# Designing a minibinder against a Bacteroidota ABM domain-containing protein

Target sequence: MITRIVKVKLKPESHSEFSNYIHHFVKEVRSFKNNHHADCFADLEENSDYHIYTIWNTEGALNKFLKSELNLEFKQKLNNWTVRPYSAWTVENIK

Starting binder: SVRFKIIFEFGGKTFTISFEAEGDPRTAEAVLDAILAALMAVSEQVSLAEEFEKKAEKALKELRERLEKELGINVNISFSLLPN

The predicted pose of the binder on its target:
Amino acid sequence: MITRIVKVKLKPESHSEFSNYIHHFVKEVRSFKNNHHADCFADLEENSDYHIYTIWNTEGALNKFLKSELNLEFKQKLNNWTVRPYSAWTVENIK
Amino acid sequence: SVRFKIIFEFGGKTFTISFEAEGDPRTAEAVLDAILAALMAVSEQVSLAEEFEKKAEKALKELRERLEKELGINVNISFSLLPN
């Protein structure tokens, strides 16, 4: 399984739009073939910070999602809603 | 030994970080956590991928040295930009 995490810091005025969108976004991601899970968590200490978790059964499934129109739209919206560039990462154990 | 690969995206560019840790899985997880913490700290300090690249490379070299000197942990950490 492969976890991709996206960390964002929102502009104060973008919280409402983000909240409405992200609820819908995680539901859409959960409908992707070979998605295991998707969720969004608010940071307990920094009210402007959110983490978006997506978990995939295979690297191929993640790569299809990354190239999808859903993810491209997500990235465009994040550029409008964040005070600084988002960070995103995956971790793999390789032999 | 245990080998990890991190794909890290910032500022429209993507970086590959890999390391190989000898010993038990708890040591490898501690090294992984330390690497991610260093990358996150740099990402909070800069706005451009080019700044991130320079500072992240330096931060990871310093981390490797501290892991060896203070904890006796020997790891090879590689850091590179993925071509677009």

All structures and binding outcomes here come from computational prediction, not measurement.

## The binder's first strand and first helix

The first mutant makes four swaps in the binder: Phe10→Ile, Leu36→Ile, Val46→Thr and Ser47→Ala. Phe10 rests on target Pro85, Leu36 meets target Trp89, Val46 has a backbone hydrogen bond to target Arg84, and Ser47 only grazes the site. In silico, the mutant badly underperforms the starting design, which remains the parent. No reliable complex emerges, so the cause cannot be traced.

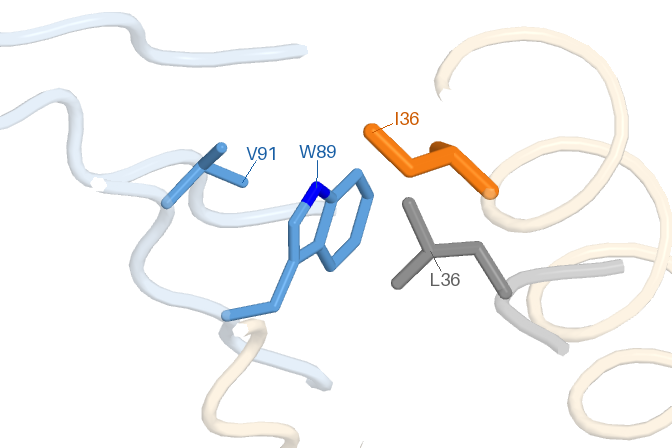
Leu36→Ile near target Trp89 and Val91, with the old side chain in gray, the new one in orange and target residues in blue. Dashes in these pictures mark polar contacts in a single prediction; the text follows the consensus of the predictions, so the two can differ.

Next come Phe8→Ala, Glu9→Asn and Leu36→Met. Phe8 lies against target Ser87 and Trp89, which Leu36 also touches. Glu9 forms a salt bridge with target Arg4, hydrogen-bonds to Tyr86 and pairs its backbone with Ala88. Predicted binding is essentially unchanged, and the parent stays. Asn9 loses Tyr86 but still hydrogen-bonds to Arg4 and Ala88, so a neutral polar group may suffice. Met36 also reaches target Val91, and binder Leu39 and Ser43 join Trp89, perhaps making up for the missing ring.

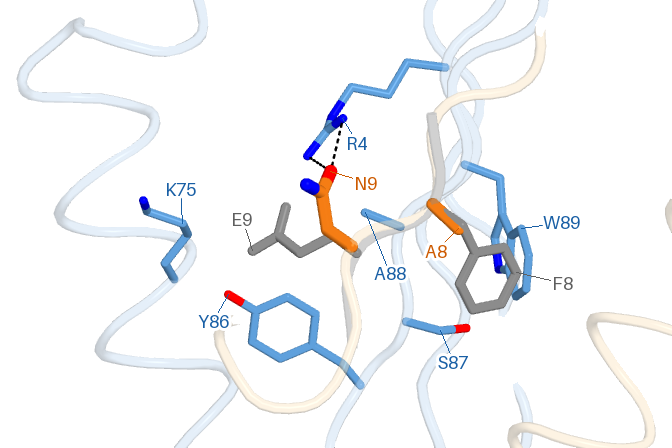
Glu9→Asn and Phe8→Ala, with target Arg4, Tyr86, Ser87, Ala88 and Trp89.

Another mutant combines Ile7→Lys, Met40→Asn and Lys55→Glu. Ile7 pairs its backbone with target Thr90, Met40 leans on target Trp89, and Lys55 has no lasting contact. This one outperforms the parent in silico and takes its place. Binder Lys7 keeps the pairing and adds a salt bridge to target Glu59, while Asn40 stays on Trp89 and hydrogen-bonds to target Ser87. Glu55 remains off the interface. Either new polar contact could explain the gain, since the swaps arrive together.

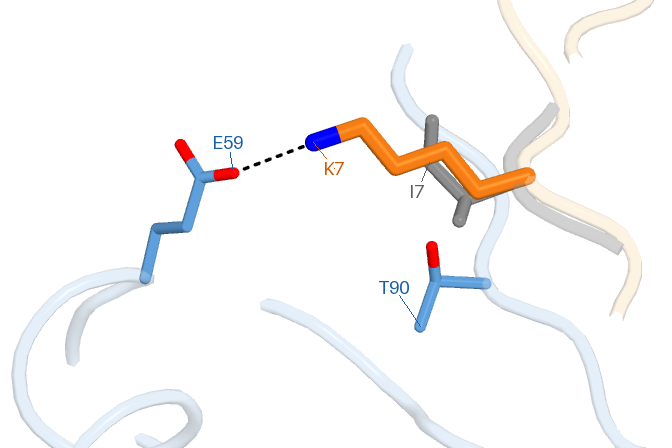
Ile7→Lys, with target Glu59 and Thr90.

## Around target Glu59, Arg4 and Arg84

Lys7→Ile and Asn40→Met restore the earlier residues, alongside Glu9→Trp and Ser47→Tyr. In the parent, Lys7, Asn40 and Glu9 bond to target Glu59, Ser87 and Arg4 respectively, and Ser47 is peripheral. The swaps are predicted to diminish binding sharply, with no trustworthy docking. Since the starting design docks with Ile7 and Met40, suspicion falls on the two new aromatic rings.

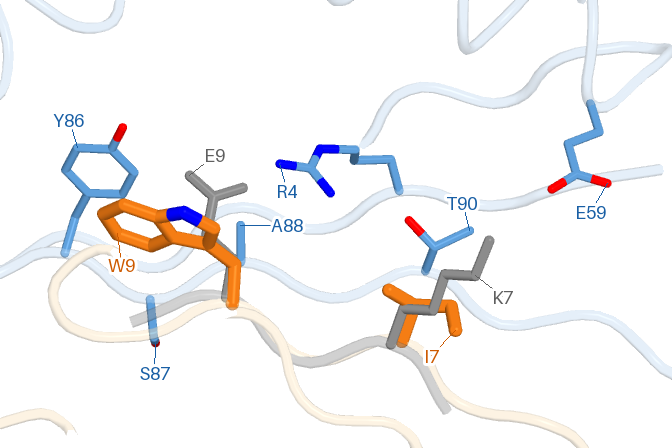
Glu9→Trp and Lys7→Ile, with target Arg4, Glu59, Tyr86, Ala88 and Thr90.

Val2→Ser, Glu9→Val, Ser43→Gln and Glu44→Trp follow. Val2 brushes target Asn93, Glu9 bridges to target Arg4, and Ser43 and Glu44 make backbone hydrogen bonds to target Arg84. Glu44 also forms salt bridges with the target's Lys7 and Lys9, though it lies near the like-charged Asp49. The mutant underperforms heavily in silico and finds no convincing position. Removing both acids plausibly leaves the target's basic side chains without partners.

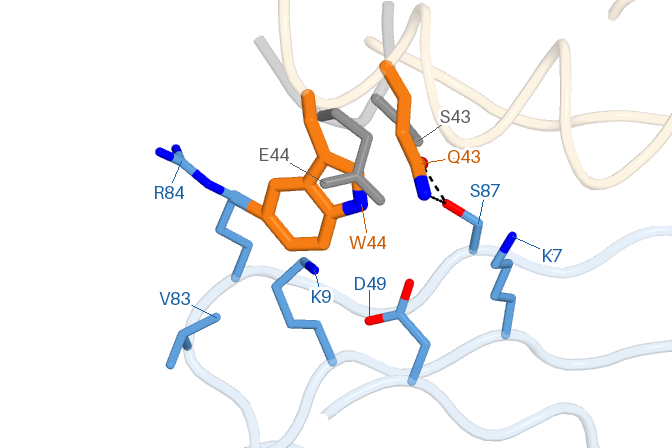
Glu44→Trp and Ser43→Gln, with target Lys7, Lys9, Asp49 and Arg84.

## Along the target strand from Ser87 to Val91

Now take Gly11→Ala, Leu32→Gln, Leu36→Ile and Glu68→Arg. Gly11 skims target Pro85 and Tyr86, Leu32 sits on target Val91, Leu36 on Trp89, and Glu68 makes no regular contact. The set is predicted to boost binding and becomes the parent. Ala11's methyl group settles on Pro85, Gln32 spans Val91 and target Ile94, and Ile36 keeps Trp89. Binder Phe4 shifts from Val91 to Ile94, Ile6 picks up Val91, and Arg3 lets go of Ile94. Better packing may be responsible, though no swap is isolated. Ile36 is evidently tolerable here, despite its presence in the first mutant.

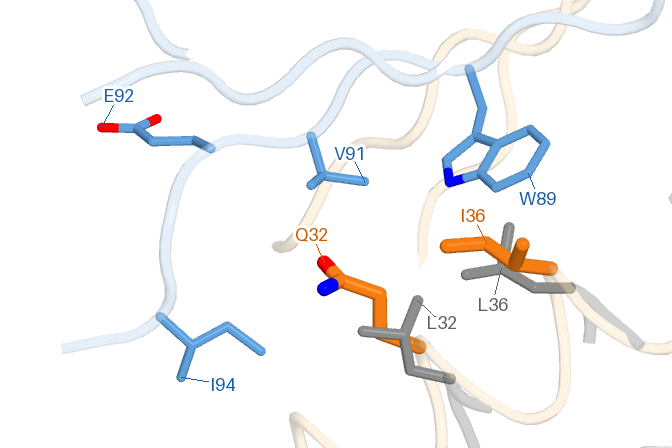
Leu32→Gln and Leu36→Ile, with target Trp89, Val91 and Ile94.

The next swaps are Lys7→Phe, Phe8→Arg and Glu44→Lys. Binder Lys7 bridges to target Glu59, Phe8 covers target Ser87 and Trp89, and Glu44 bridges to the target's Lys7. Predicted binding is greatly diminished. Phe7 rests on target Thr90 without the salt bridge, Arg8 keeps only Trp89, and Lys44 disengages, probably repelled by the target's lysine. Binder Phe10 and Ala11 also leave target Pro85.

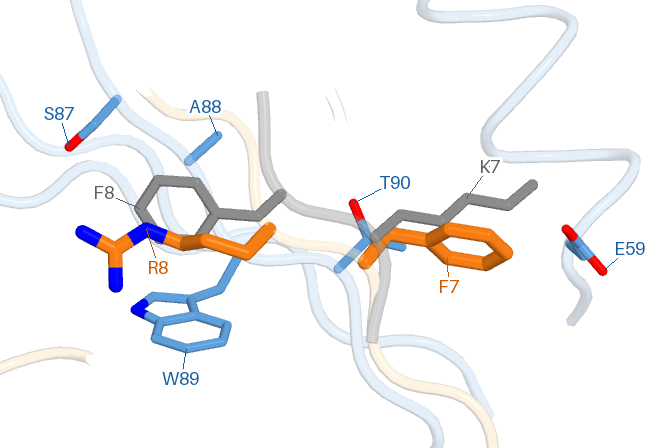
Lys7→Phe and Phe8→Arg, with target Glu59, Ser87, Trp89 and Thr90.

## The Arg84 loop and the binder's periphery

Pro25→Ala, Ser43→Ala and Phe79→Ile involve a proline that grazes target Ile94 and Lys95, a serine with a backbone bond to target Arg84, and a phenylalanine off the interface. The mutant ties with the parent in silico and is not kept. Ala43 makes the same bond, which suggests the hydroxyl is dispensable, and the other two positions stay marginal.

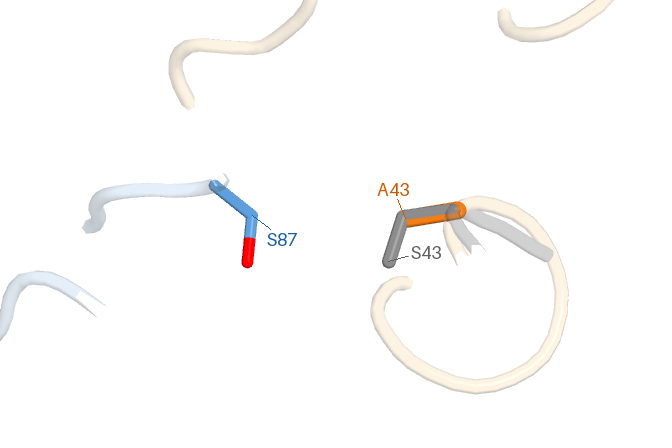
Ser43→Ala, with target Ser87.

Ser43→Ala appears again with Asp24→Thr and Asn74→Gly, two loop positions without persistent target contacts. Predicted binding hardly moves, so the parent stands. Ala43 again holds target Arg84 through the backbone, and neither new loop residue engages the target.

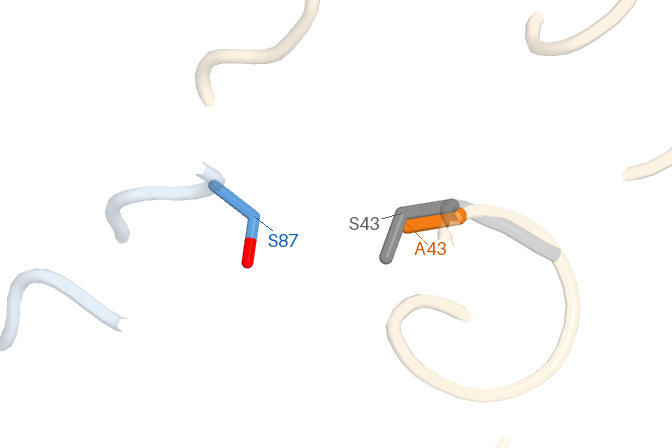
Ser43→Ala, shown beside target Ser87.

Then come Ala28→Phe, Glu44→His, Val46→Met and Ser47→Met. Ala28 touches target Ile94, Glu44 bridges to the target's Lys7, Val46 bonds to Arg84, and Ser47 lies at the fringe. The result underperforms in silico. Phe28 keeps Ile94 and Met47 gains target Arg84 and Pro85, but His44 loses the salt bridge, and positions 43 and 46 lose their bonds to Arg84. The added bulk apparently cannot replace those polar contacts.

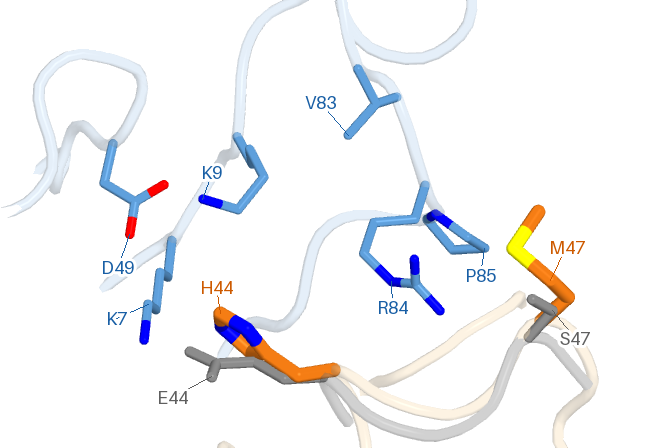
Glu44→His and Ser47→Met, with target Lys7, Asp49, Arg84 and Pro85.

## The paired strands and the Ile94 patch

This mutant carries Phe4→Val, Phe8→Ile, Glu9→Ile and Gln32→Arg. Phe4 and Gln32 share target Ile94, Phe8 lies over Ser87 and Trp89, and Glu9 bonds to Arg4 and Tyr86. A steep loss of binding is predicted, and no dependable complex forms. Again a hydrophobic residue replaces Glu9, a reasonable but unproven suspect.

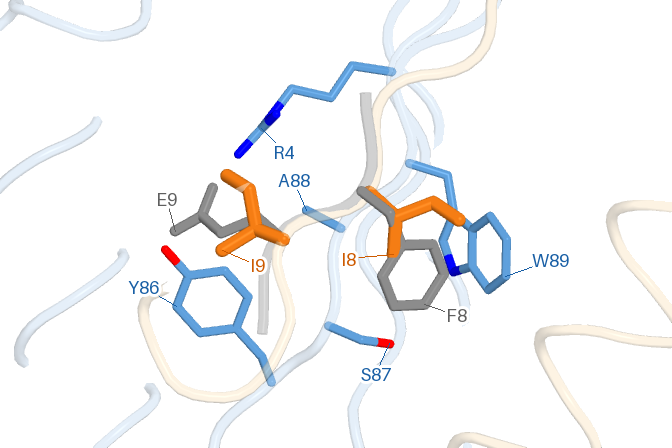
Glu9→Ile and Phe8→Ile, with target Arg4, Tyr86, Ser87 and Trp89.

Consider Lys5→Arg, Lys7→Arg, Ala11→Glu and Glu44→Asn. Binder Lys5 skims target Thr90 to Glu92, binder Lys7 bridges to Glu59, Ala11 sits on Pro85, and Glu44 bridges to the target's Lys7. Together they are predicted to diminish binding. Arg5 stays marginal, Arg7 preserves its salt bridge and Glu11 keeps Pro85. However, Asn44 offers only a hydrogen bond to the target's Lys7 and drops Arg84, while binder Glu9 loses target Tyr86. Those losses seem likelier causes than the arginines.

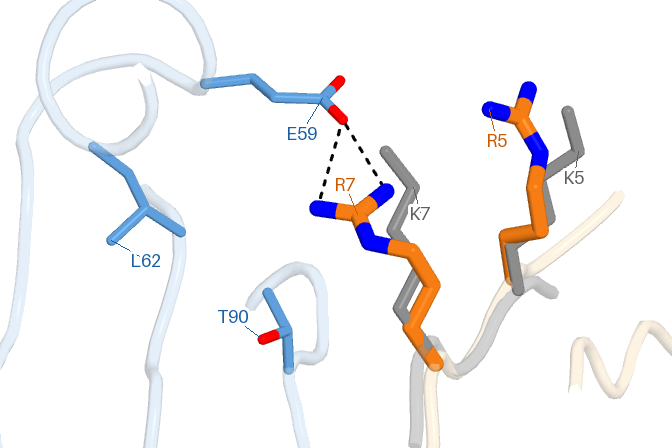
Lys7→Arg and Lys5→Arg, with target Glu59, Leu62 and Thr90.

Ile6→Tyr, Glu29→Tyr, Val46→Trp and Ser47→Leu each add bulk. Ile6 contacts target Val91, Glu29 brushes Ile94, Val46 bonds to Arg84, and Ser47 is barely involved. The mutant underperforms the parent in silico. Tyr6 reaches target Trp89, Trp46 keeps the backbone bond and Leu47 meets Arg84, but Tyr29 makes no stable contact and binder Gln32 leaves Val91 and Ile94. The larger residues may shift the helix, gaining at Trp89 at the expense of Ile94.

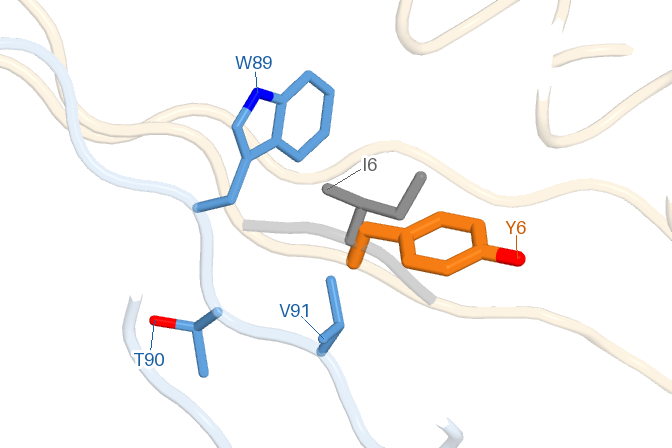
Ile6→Tyr, with target Trp89, Thr90 and Val91.

## Around target Pro85 and Ser87

With Phe10→Trp, Gln32→Met and Val46→Trp, the starting contacts are target Pro85, the Val91 and Ile94 pair, and Arg84 respectively. Binding is predicted to diminish severely. Met32 retains both partners, but Trp10 moves to target Ser87, Trp46 detaches, and binder Asn40 and Ser43 lose their bonds to Ser87 and Arg84. Because Trp46 keeps its bond in the previous mutant, Trp10 may be what unsettles this end.

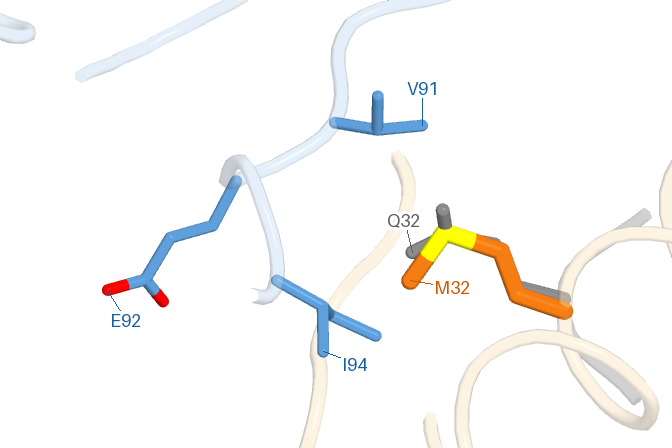
Gln32→Met, with target Val91, Glu92 and Ile94.

Phe10→Leu comes with Ala28→Arg, Glu29→Phe and Glu44→Leu. Phe10 covers target Pro85, Ala28 and, faintly, Glu29 touch Ile94, and Glu44 engages the target's Lys7 and Arg84. In silico the mutant underperforms by a wide margin. Phe29 gains Ile94, but Arg28 scarcely reaches it and binder Phe4 leaves it. Leu10 only skims Pro85, and Leu44 makes neither polar bond. Loosening both ends of the interface probably explains the drop.

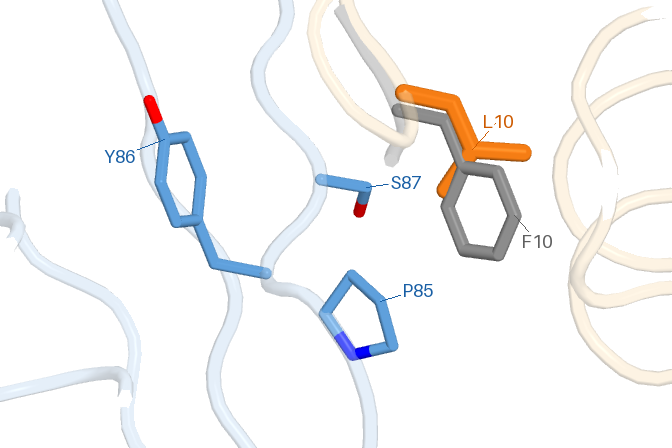
Phe10→Leu, with target Pro85, Tyr86 and Ser87.

Another set is Phe8→Gln, Phe10→Tyr, Ala11→Trp and Glu44→Asp. Phe8 lies on target Ser87 and Trp89, Phe10 and Ala11 on Pro85, and Glu44 bridges to the target's Lys7. The swaps are predicted to diminish binding drastically, leaving no credible arrangement to inspect. Crowding at Pro85 or aspartate's shorter reach could contribute, but neither is established.

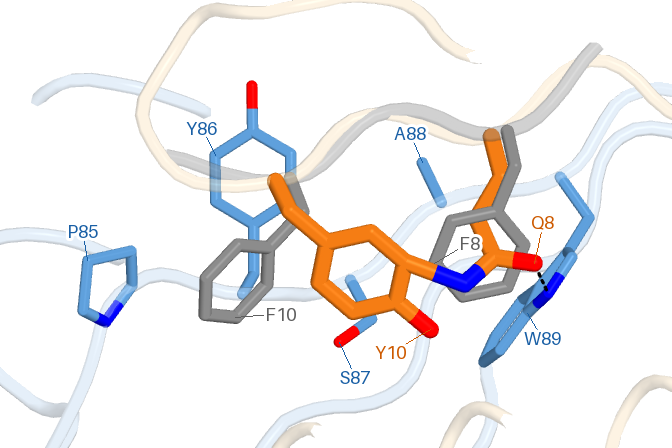
Phe8→Gln and Phe10→Tyr, with target Pro85, Tyr86, Ser87 and Trp89.

In Phe4→Pro, Phe8→Tyr and Ser43→Ala, the original residues meet target Ile94, Ser87 with Trp89, and Arg84 respectively. The mutant performs on a par with the parent in silico and is not adopted. Pro4 and Ala43 preserve their contacts. Tyr8 keeps its packing and hydrogen-bonds to Ser87, while binder Asn40 loses its own bond there, so the exchange may simply cancel out.

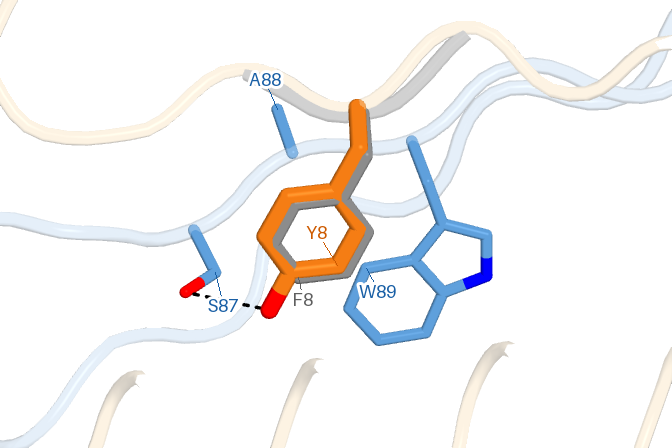
Phe8→Tyr, with target Ser87, Ala88 and Trp89.

Ile6→Met, Glu9→Tyr, Ala11→Glu and Glu29→Gln alter residues that contact target Val91, Arg4 with Tyr86, Pro85 and, lightly, Ile94. The mutant strongly underperforms in silico, with no reliable binding mode. Glu11 appears in an earlier mutant that still docks, whereas every bulky or hydrophobic replacement of Glu9 accompanies a lost complex, making Tyr9 the leading suspect.

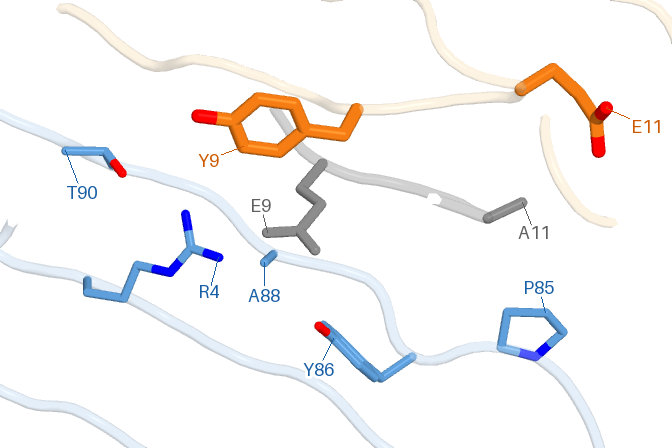
Glu9→Tyr and Ala11→Glu, with target Arg4, Pro85, Tyr86 and Ala88.

## What the target wants from a binder

The best design carries Ile7→Lys, Gly11→Ala, Leu32→Gln, Leu36→Ile, Met40→Asn, Lys55→Glu and Glu68→Arg. It outperforms the start in silico and has a confidently predicted interface.

Final binder: SVRFKIKFEFAGKTFTISFEAEGDPRTAEAVQDAIIAALNAVSEQVSLAEEFEKEAEKALKELRERLRKELGINVNISFSLLPN

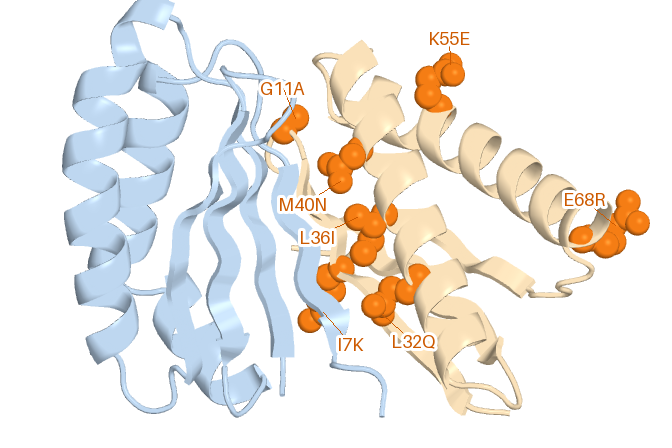
The whole final complex, with the target in pale blue, the binder in pale orange and side chains that differ from the start as orange spheres.

The predictions favor a binder strand that pairs with target Ala88 and Thr90 through positions 9 and 7. Position 7 suits a lysine facing target Glu59. Position 9 needs a polar partner for target Arg4, with glutamate or possibly asparagine serving. Glutamate at 44 is favored opposite the target's Lys7, while backbone bonds from 43, 44 and 46 hold Arg84.

For packing, the models favor Phe10 and a small Ala11 on target Pro85, Ile36 and Asn40 on Trp89, and Phe4, Ile6, Ala28 and Gln32 around Val91 and Ile94. Asn40 also supplies a hydrogen bond to target Ser87. Position 8 accepts phenylalanine, tyrosine or even alanine in the combinations tried, and 43 accepts serine or alanine.

The predictions argue against hydrophobic or aromatic residues at 9, replacing Phe10 or Glu44, and adding bulk at 46 and 47. Every mutant contains several swaps, so these are recurring patterns rather than isolated effects.